User: What is the target, and where does the binder sit?

Advisor: It is a bacterial protein containing a polymerase beta nucleotidyltransferase domain. The site combines a largely hydrophobic surface of helices and strands with acidic residues and neighboring loops.

User: Here is the target sequence: MKGSQAKILEKSRPQTSVLDYSREELVALLREKLAAHPDVVQAFLHGSVAGGRAGAWSDLDLIIVARTAEPFIERARAFFNILEIGIPADILVYTPDEFAAMRALTTGFWKGFRENHIQLV

And the starting nanobody: QVQLVETGGGLVQAGGSLRLSCAASGNVFGIMLMGWYRQAPGKQRELVAAIFDAGVPNYADSVQGRFTISRDNAKNAVYLQMNSLTPEDTAVYFCNAAKFNEYRRGSPDVYWGQGTQVTVSS

The predicted pose of the binder on its target:
């Protein structure tokens, strides 16, 4: 009983949450971090935060479109300065040609992206 | 979770061709990228080619124009046609896959095959 309540209380919210910010504040923080990356041509916040369904534990779901020669699986680490905001982030980085092809897909992920996103860059 | 099985490696003369195949099995929903890396003795593993589920390929400069990657999404399989092979292409070739995982924070989950040897004799 006590362990369950203590565990529940310990998981009630994170130290830093998307709910601590207005939308304008989050966009400004993200734009500041993205400004360090001149290779970025577009960037988007999507997922629950962009859709207005964020909870205390929600991640920042980001799609970054950048000119890069790096393999896909290596690209996200260049953008880990974003994590300095203190909110976990799910970072996917595409080249412009990749993004153009991927955004046309009819899968649930890309349908959701087209329906709800905030352009940051 | 995801198992990757490579086939098609072997010994070939310089100037020859090989076709590698890789099939994914297990929890294959959400695989967004499949591809091939290679590792020669004493060298770091390097990207050879990769292809997104949208069909967009990426190639290392060293193989551009000689290798062709293709993908069968229905079979969760990826293929590498290797033409005009040289001894510098000798390596263990690893299939890989990147998968979006709803539990993930940060980078996609990455899976690797056991590797298949390709040897190009002069």
């Amino acid at each position: 009983m006590k362990g369950s309540q203590a565990k529940i209380l310990e998981k009630s919210r994170p130290q830093t949450s998307v709910l601590d910010y207005s939308r304008e504040e989050l966009v400004a923080l993200l734009r500041e971090k993205l400004a360090a990356h001149p290779d970025v041509v577009q960037a988007f916040l999507h997922g629950s935060v962009a859709g207005g369904r964020a909870g205390a534990w929600s991640d920042l779901d980001l799609i970054i479109v950048a000119r890069t020669a790096e393999p896909f699986i290596e690209r996200a680490r260049a953008f880990f300065n974003i994590l300095e905001i203190g909110i976990p982030a799910d970072i996917l980085v595409y080249t412009p040609d990749e993004f153009a092809a991927m955004r046309a897909l009819t899968t649930g992920f890309w349908k959701g992206f087209r329906e709800n996103h905030i352009q940051l860059v | 979770q995801v198992q990757l099985v490579e086939t098609g490696g072997g010994l070939v003369q310089a100037g020859g061709s090989l076709r590698l195949s890789c099939a994914a099995s297990g929890n294959v929903f959400g695989i967004m990228l499949m591809g091939w890396y290679r590792q020669a003795p004493g060298k770091q593993r390097e990207l050879v080619a990769a292809i997104f589920d949208a069909g967009v390929p990426n190639y290392a400069d060293s193989v551009q124009g000689r290798f062709t990657i293709s993908r069968d999404n229905a079979k969760n399989a990826v293929y590498l046609q290797m033409n005009s092979l040289t001894p510098e292409d000798t390596a263990v070739y690893f299939c890989n896959a990147a998968k979006f995982n709803e539990y993930r924070r940060g980078s996609p989950d990455v899976y690797w095959g056991q590797g298949t040897q390709v040897t190009v004799s002069s």

How does it engage?

Advisor: Numbering is sequential along each chain, with no antibody scheme. Its CDR1 rests on target F72, its framework on P71 and I73, its CDR2 around E98 and M102, and its CDR3 along A89 to L92. All structures and outcomes here are computed predictions, untested by experiment.

User: Round one swaps F100H/G106T. Binder F100 rests on target L92 and F109, and G106 makes a backbone hydrogen bond with target A89. Is affinity enhanced over the start?

Advisor: Yes, predicted affinity is enhanced, making this the working design. H100 keeps only F109. T106 reaches target F80, L83 and I91, and its backbone now pairs with I91. Binder R104 gains target W57 but loses a salt bridge to D90. Covering more hydrophobic surface may help, though neither swap is isolated.

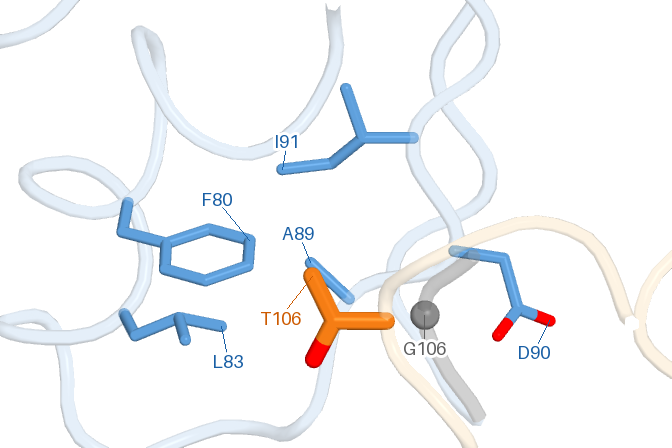
G106T beside target F80, L83, A89 and I91, with the old side chain gray, the new one orange and target residues blue. Each close-up shows one of several predicted models, with close polar atoms joined by dashes; some don't hold up in repeat predictions, and the text doesn't count them.

User: Binder L33 touches target F72, and T106 sits against F80, L83 and I91. What happens with L33F/T106N?

Advisor: Predicted binding gets much weaker, with no reliable placement on the target. Phenylalanine may crowd F72, or polar asparagine may suit the hydrophobic patch poorly.

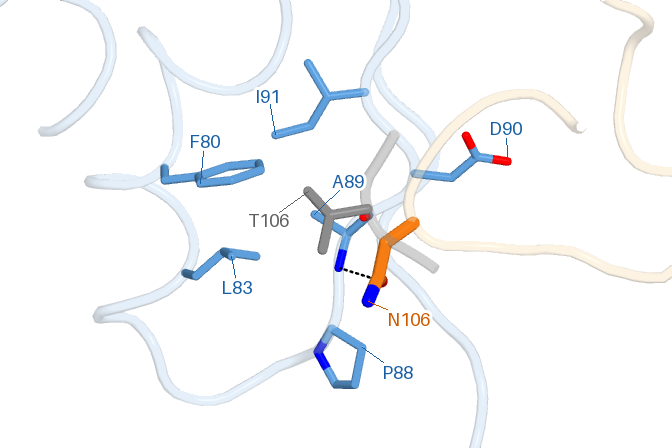
T106N beside target F80, L83 and I91.

User: Take T106P alone, at that same patch. How does it bind compared with the working design?

Advisor: More tightly, in the prediction, so it is carried forward. P106 keeps target F80, L83 and the backbone bond to I91, though it no longer packs against I91. Its nonpolar ring probably suits the patch while stiffening CDR3.

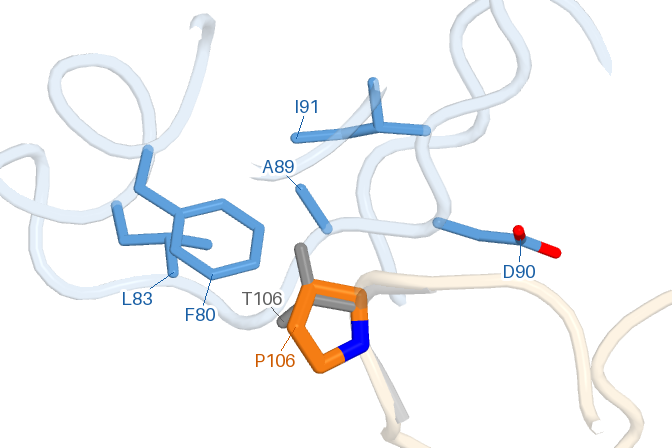
T106P beside target F80, L83 and I91.

User: Binder F52 nestles among target F72, Y94, E98 and M102, while N96 grazes I73. How should F52Y/N96D rank?

Advisor: Far below the working design in predicted binding, and no dependable pose emerges. The added hydroxyl may not fit the pocket, or a charge beside I73 may be costly to bury.

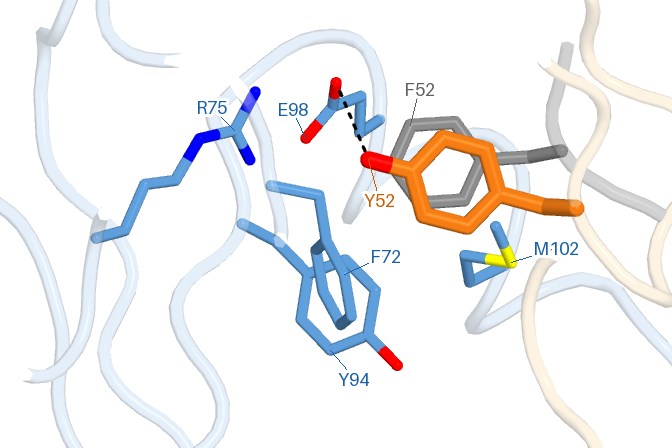
F52Y among target F72, Y94, E98 and M102.

User: Does L33F/P106I enhance affinity? Binder L33 meets target F72, and P106 meets F80, L83 and I91.

Advisor: No, predicted affinity is greatly diminished, and the placement is uncertain. L33F has now appeared in two large drops, which makes crowding at F72 plausible, but both rounds also changed position 106.

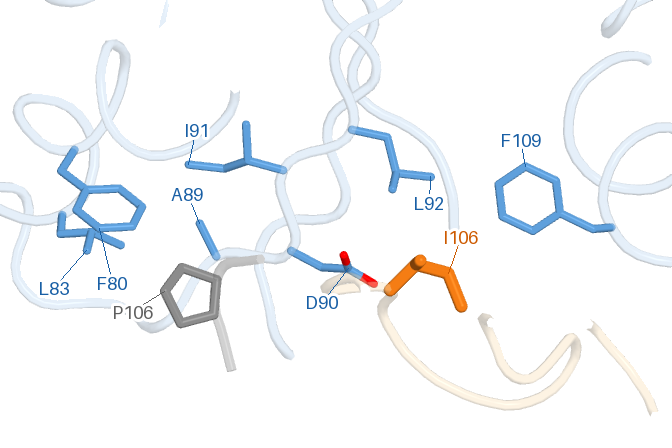
P106I overlaid on the earlier pose, near target F80, L83 and I91.

User: What happens with D53S/P106G? Binder D53 only brushes target M102 and L105, and P106 holds the F80 and L83 patch.

Advisor: Predicted binding is roughly unchanged, so the working design stays. S53 brushes the same pair. G106 leaves the patch and returns its backbone bond to target A89, while binder R104 loses target W57 and P88. The swaps may be offsetting each other.

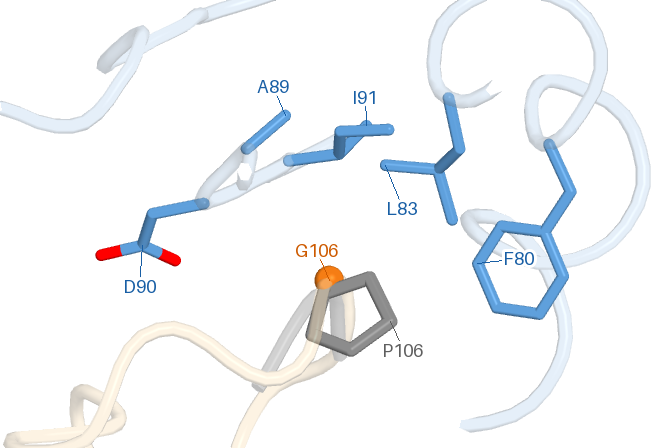
P106G beside target F80, L83, A89 and I91.

User: How does D53S bind on its own, replacing that aspartate near target M102 and L105?

Advisor: It is predicted to bind more tightly and becomes the working design. The contacts don't explain why: S53 still only skims those residues, and binder P108 loses target L92. Removing a charge beside hydrophobic side chains may help. This also suggests that glycine at 106 cancelled the benefit in the previous round.

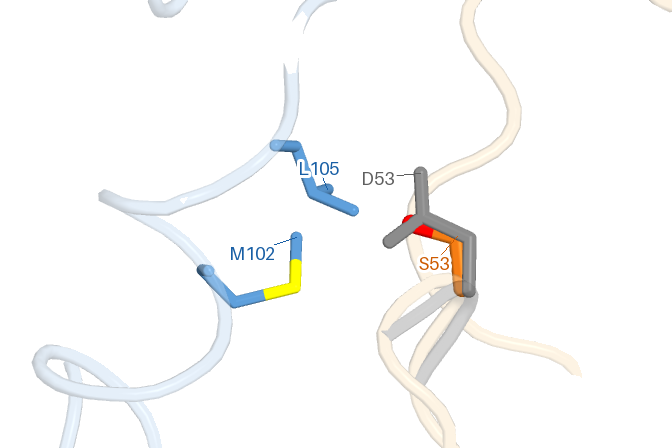
D53S beside target M102 and L105.

User: Binder V56 makes only glancing contact with target E98 and A101. Where should V56A rank?

Advisor: Far below the working design, by prediction, with no trustworthy pose. Such faint contacts hardly account for that. Valine may instead support the shape of CDR2.

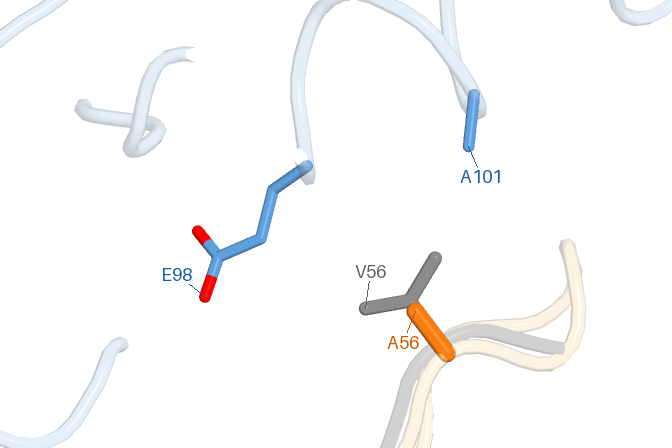
V56A overlaid on the earlier pose, near target E98 and A101.

User: Binder H100 leans on target F109. R104 lies against target W57 and P88, hydrogen bonds with W57 and D59, and forms a salt bridge with D59. Does H100W/R104V enhance affinity?

Advisor: No, computed affinity is sharply diminished, and the complex cannot be modelled with confidence. Tryptophan may be too bulky, and valine cannot make arginine's polar side-chain contacts. Either could be responsible.

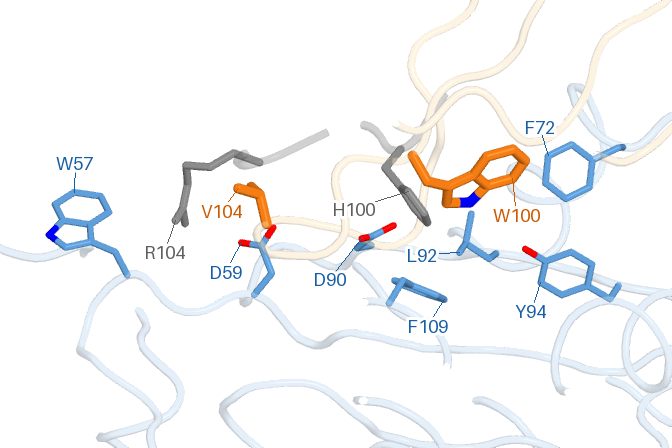
H100W/R104V overlaid on the earlier pose, near target W57, D59, L92 and F109.

User: What happens with L33I/F52W? Both binder residues touch target F72, and F52 also meets Y94, E98 and M102.

Advisor: Predicted binding gets far weaker, without a credible pose. Both swaps stay hydrophobic, so shape may be the issue: isoleucine branches closer to the backbone, and tryptophan needs more room.

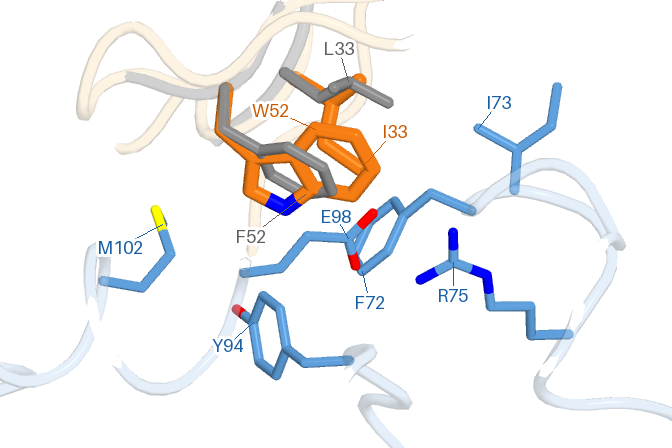
L33I/F52W overlaid on the earlier pose, near target F72, Y94, E98 and M102.

User: How does H100L bind, replacing the histidine against target F109?

Advisor: Much more weakly, the prediction says, and its position on the target is unresolved. Phenylalanine and histidine both gave usable poses here, so a flat ring of modest size may matter more than hydrophobicity.

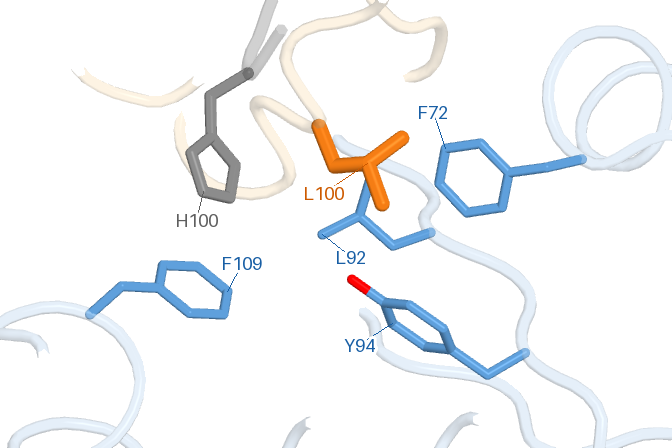
H100L overlaid on the earlier pose, near target F72, L92 and F109.

User: How should R104H rank, given the arginine's contacts with target W57, D59 and P88?

Advisor: Level with the working design in predicted binding, so arginine stays. H104 lies against D59 and hydrogen bonds to it, giving up W57, P88 and the salt bridge. A polar partner for D59 may be enough.

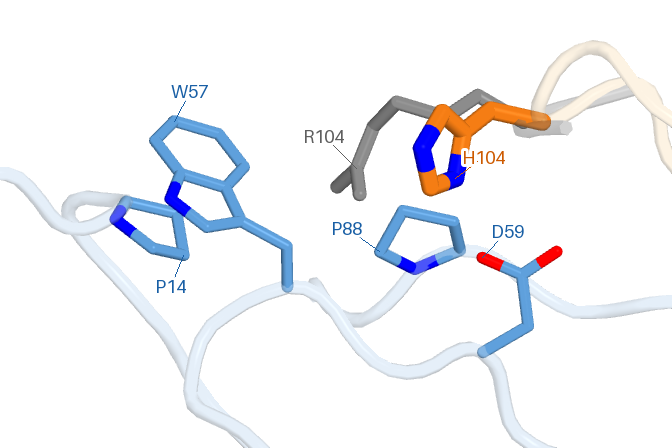
R104H beside target W57, D59 and P88.

User: Binder H100 contacts target F109, and R105 grazes A89 and D90. Is affinity enhanced by H100L/R105P?

Advisor: No, it is predicted to be greatly diminished, with no convincing pose. H100L did that alone, so this says little about proline at 105.

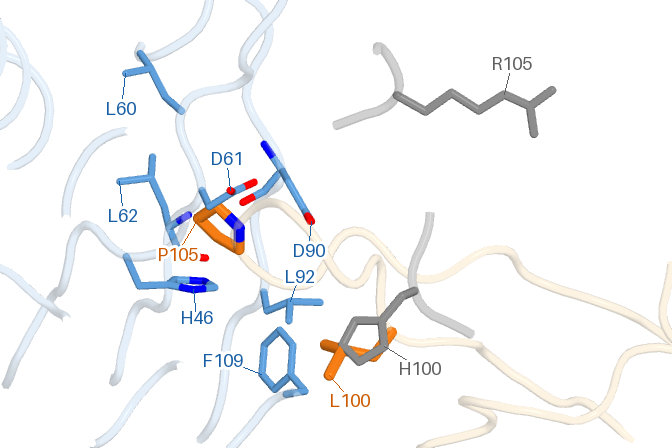
H100L/R105P overlaid on the earlier pose, near target D90, L92 and F109.

User: What happens with S53N/P106L? Binder S53 skims target M102 and L105, and P106 meets F80, L83 and the I91 backbone.

Advisor: Predicted binding gets much weaker. N53 skims the same pair, but L106 keeps only F80. Binder R104 gains packing against target D59, while binder N58 and N101 lose their hydrogen bonds to target E98 and D90. Leucine may push CDR3 out of place, though asparagine could contribute too.

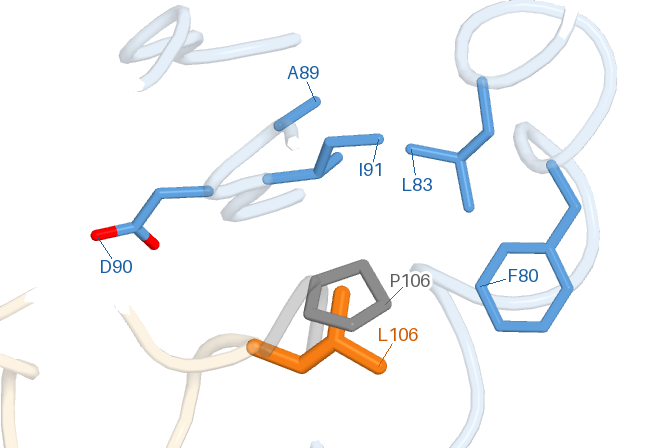
P106L beside target F80, L83 and I91.

User: How does S53R/N101M bind? Binder S53 is at the edge of target M102 and L105, and N101 rests on D90 and hydrogen bonds to it.

Advisor: Far more weakly, as modelled, and no reliable pose results. Methionine cannot replace that hydrogen bond, and arginine brings bulk and charge to a hydrophobic edge. Their effects cannot be separated.

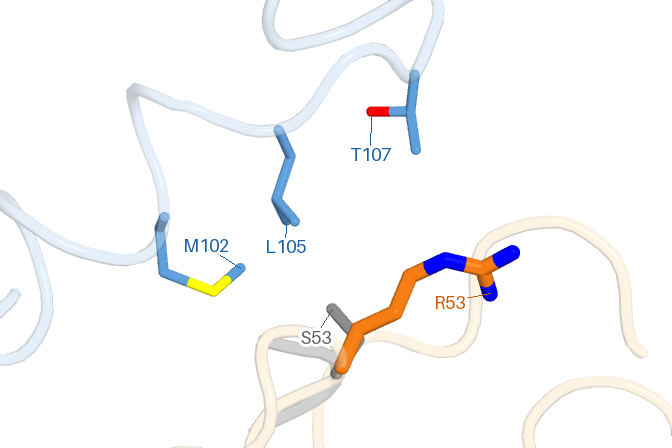
S53R beside target M102, L105 and T107.

User: Which design is best overall?

Advisor: The one from round seven, carrying D53S/F100H/G106P. It is predicted to bind far better than the start, with a confidently modelled interface.

Its sequence is: QVQLVETGGGLVQAGGSLRLSCAASGNVFGIMLMGWYRQAPGKQRELVAAIFSAGVPNYADSVQGRFTISRDNAKNAVYLQMNSLTPEDTAVYFCNAAKHNEYRRPSPDVYWGQGTQVTVSS

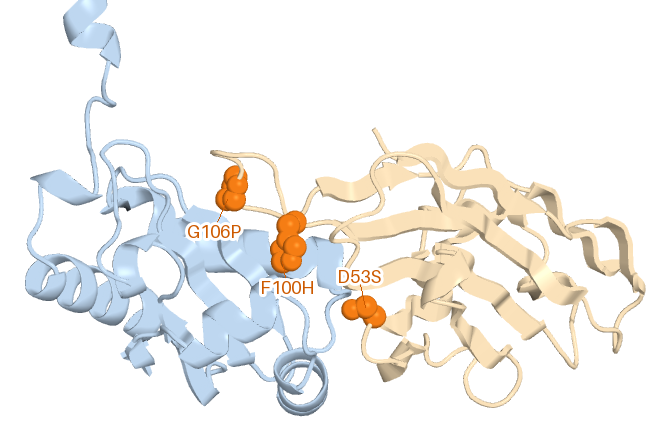
The whole final complex, with the target pale blue, the binder pale orange and side chains that differ from the start as orange spheres.

User: What does this target want from a binder?

Advisor: The predictions favor closely fitted hydrophobic contacts. Binder M32, L33 and F52 surround target F72, while Y37, V110 and W112 cover I73. In CDR3, they favor proline at 106 against target F80 and L83, with a backbone bond to I91, and a modest ring such as histidine at 100 against F109. In CDR2, they favor small, neutral serine at 53 and keeping valine at 56.

Polar partners meet the target's acids: binder N58 for E98, N101 for D90, and arginine or histidine at 104 for D59.

The clearest swaps to avoid are V56A and H100L, each predicted to weaken binding greatly on its own. Reshaping binder L33 or F52, putting larger side chains at 53 or 106, and removing the polar group at 101 or 104 also look risky, though that evidence comes only from paired swaps.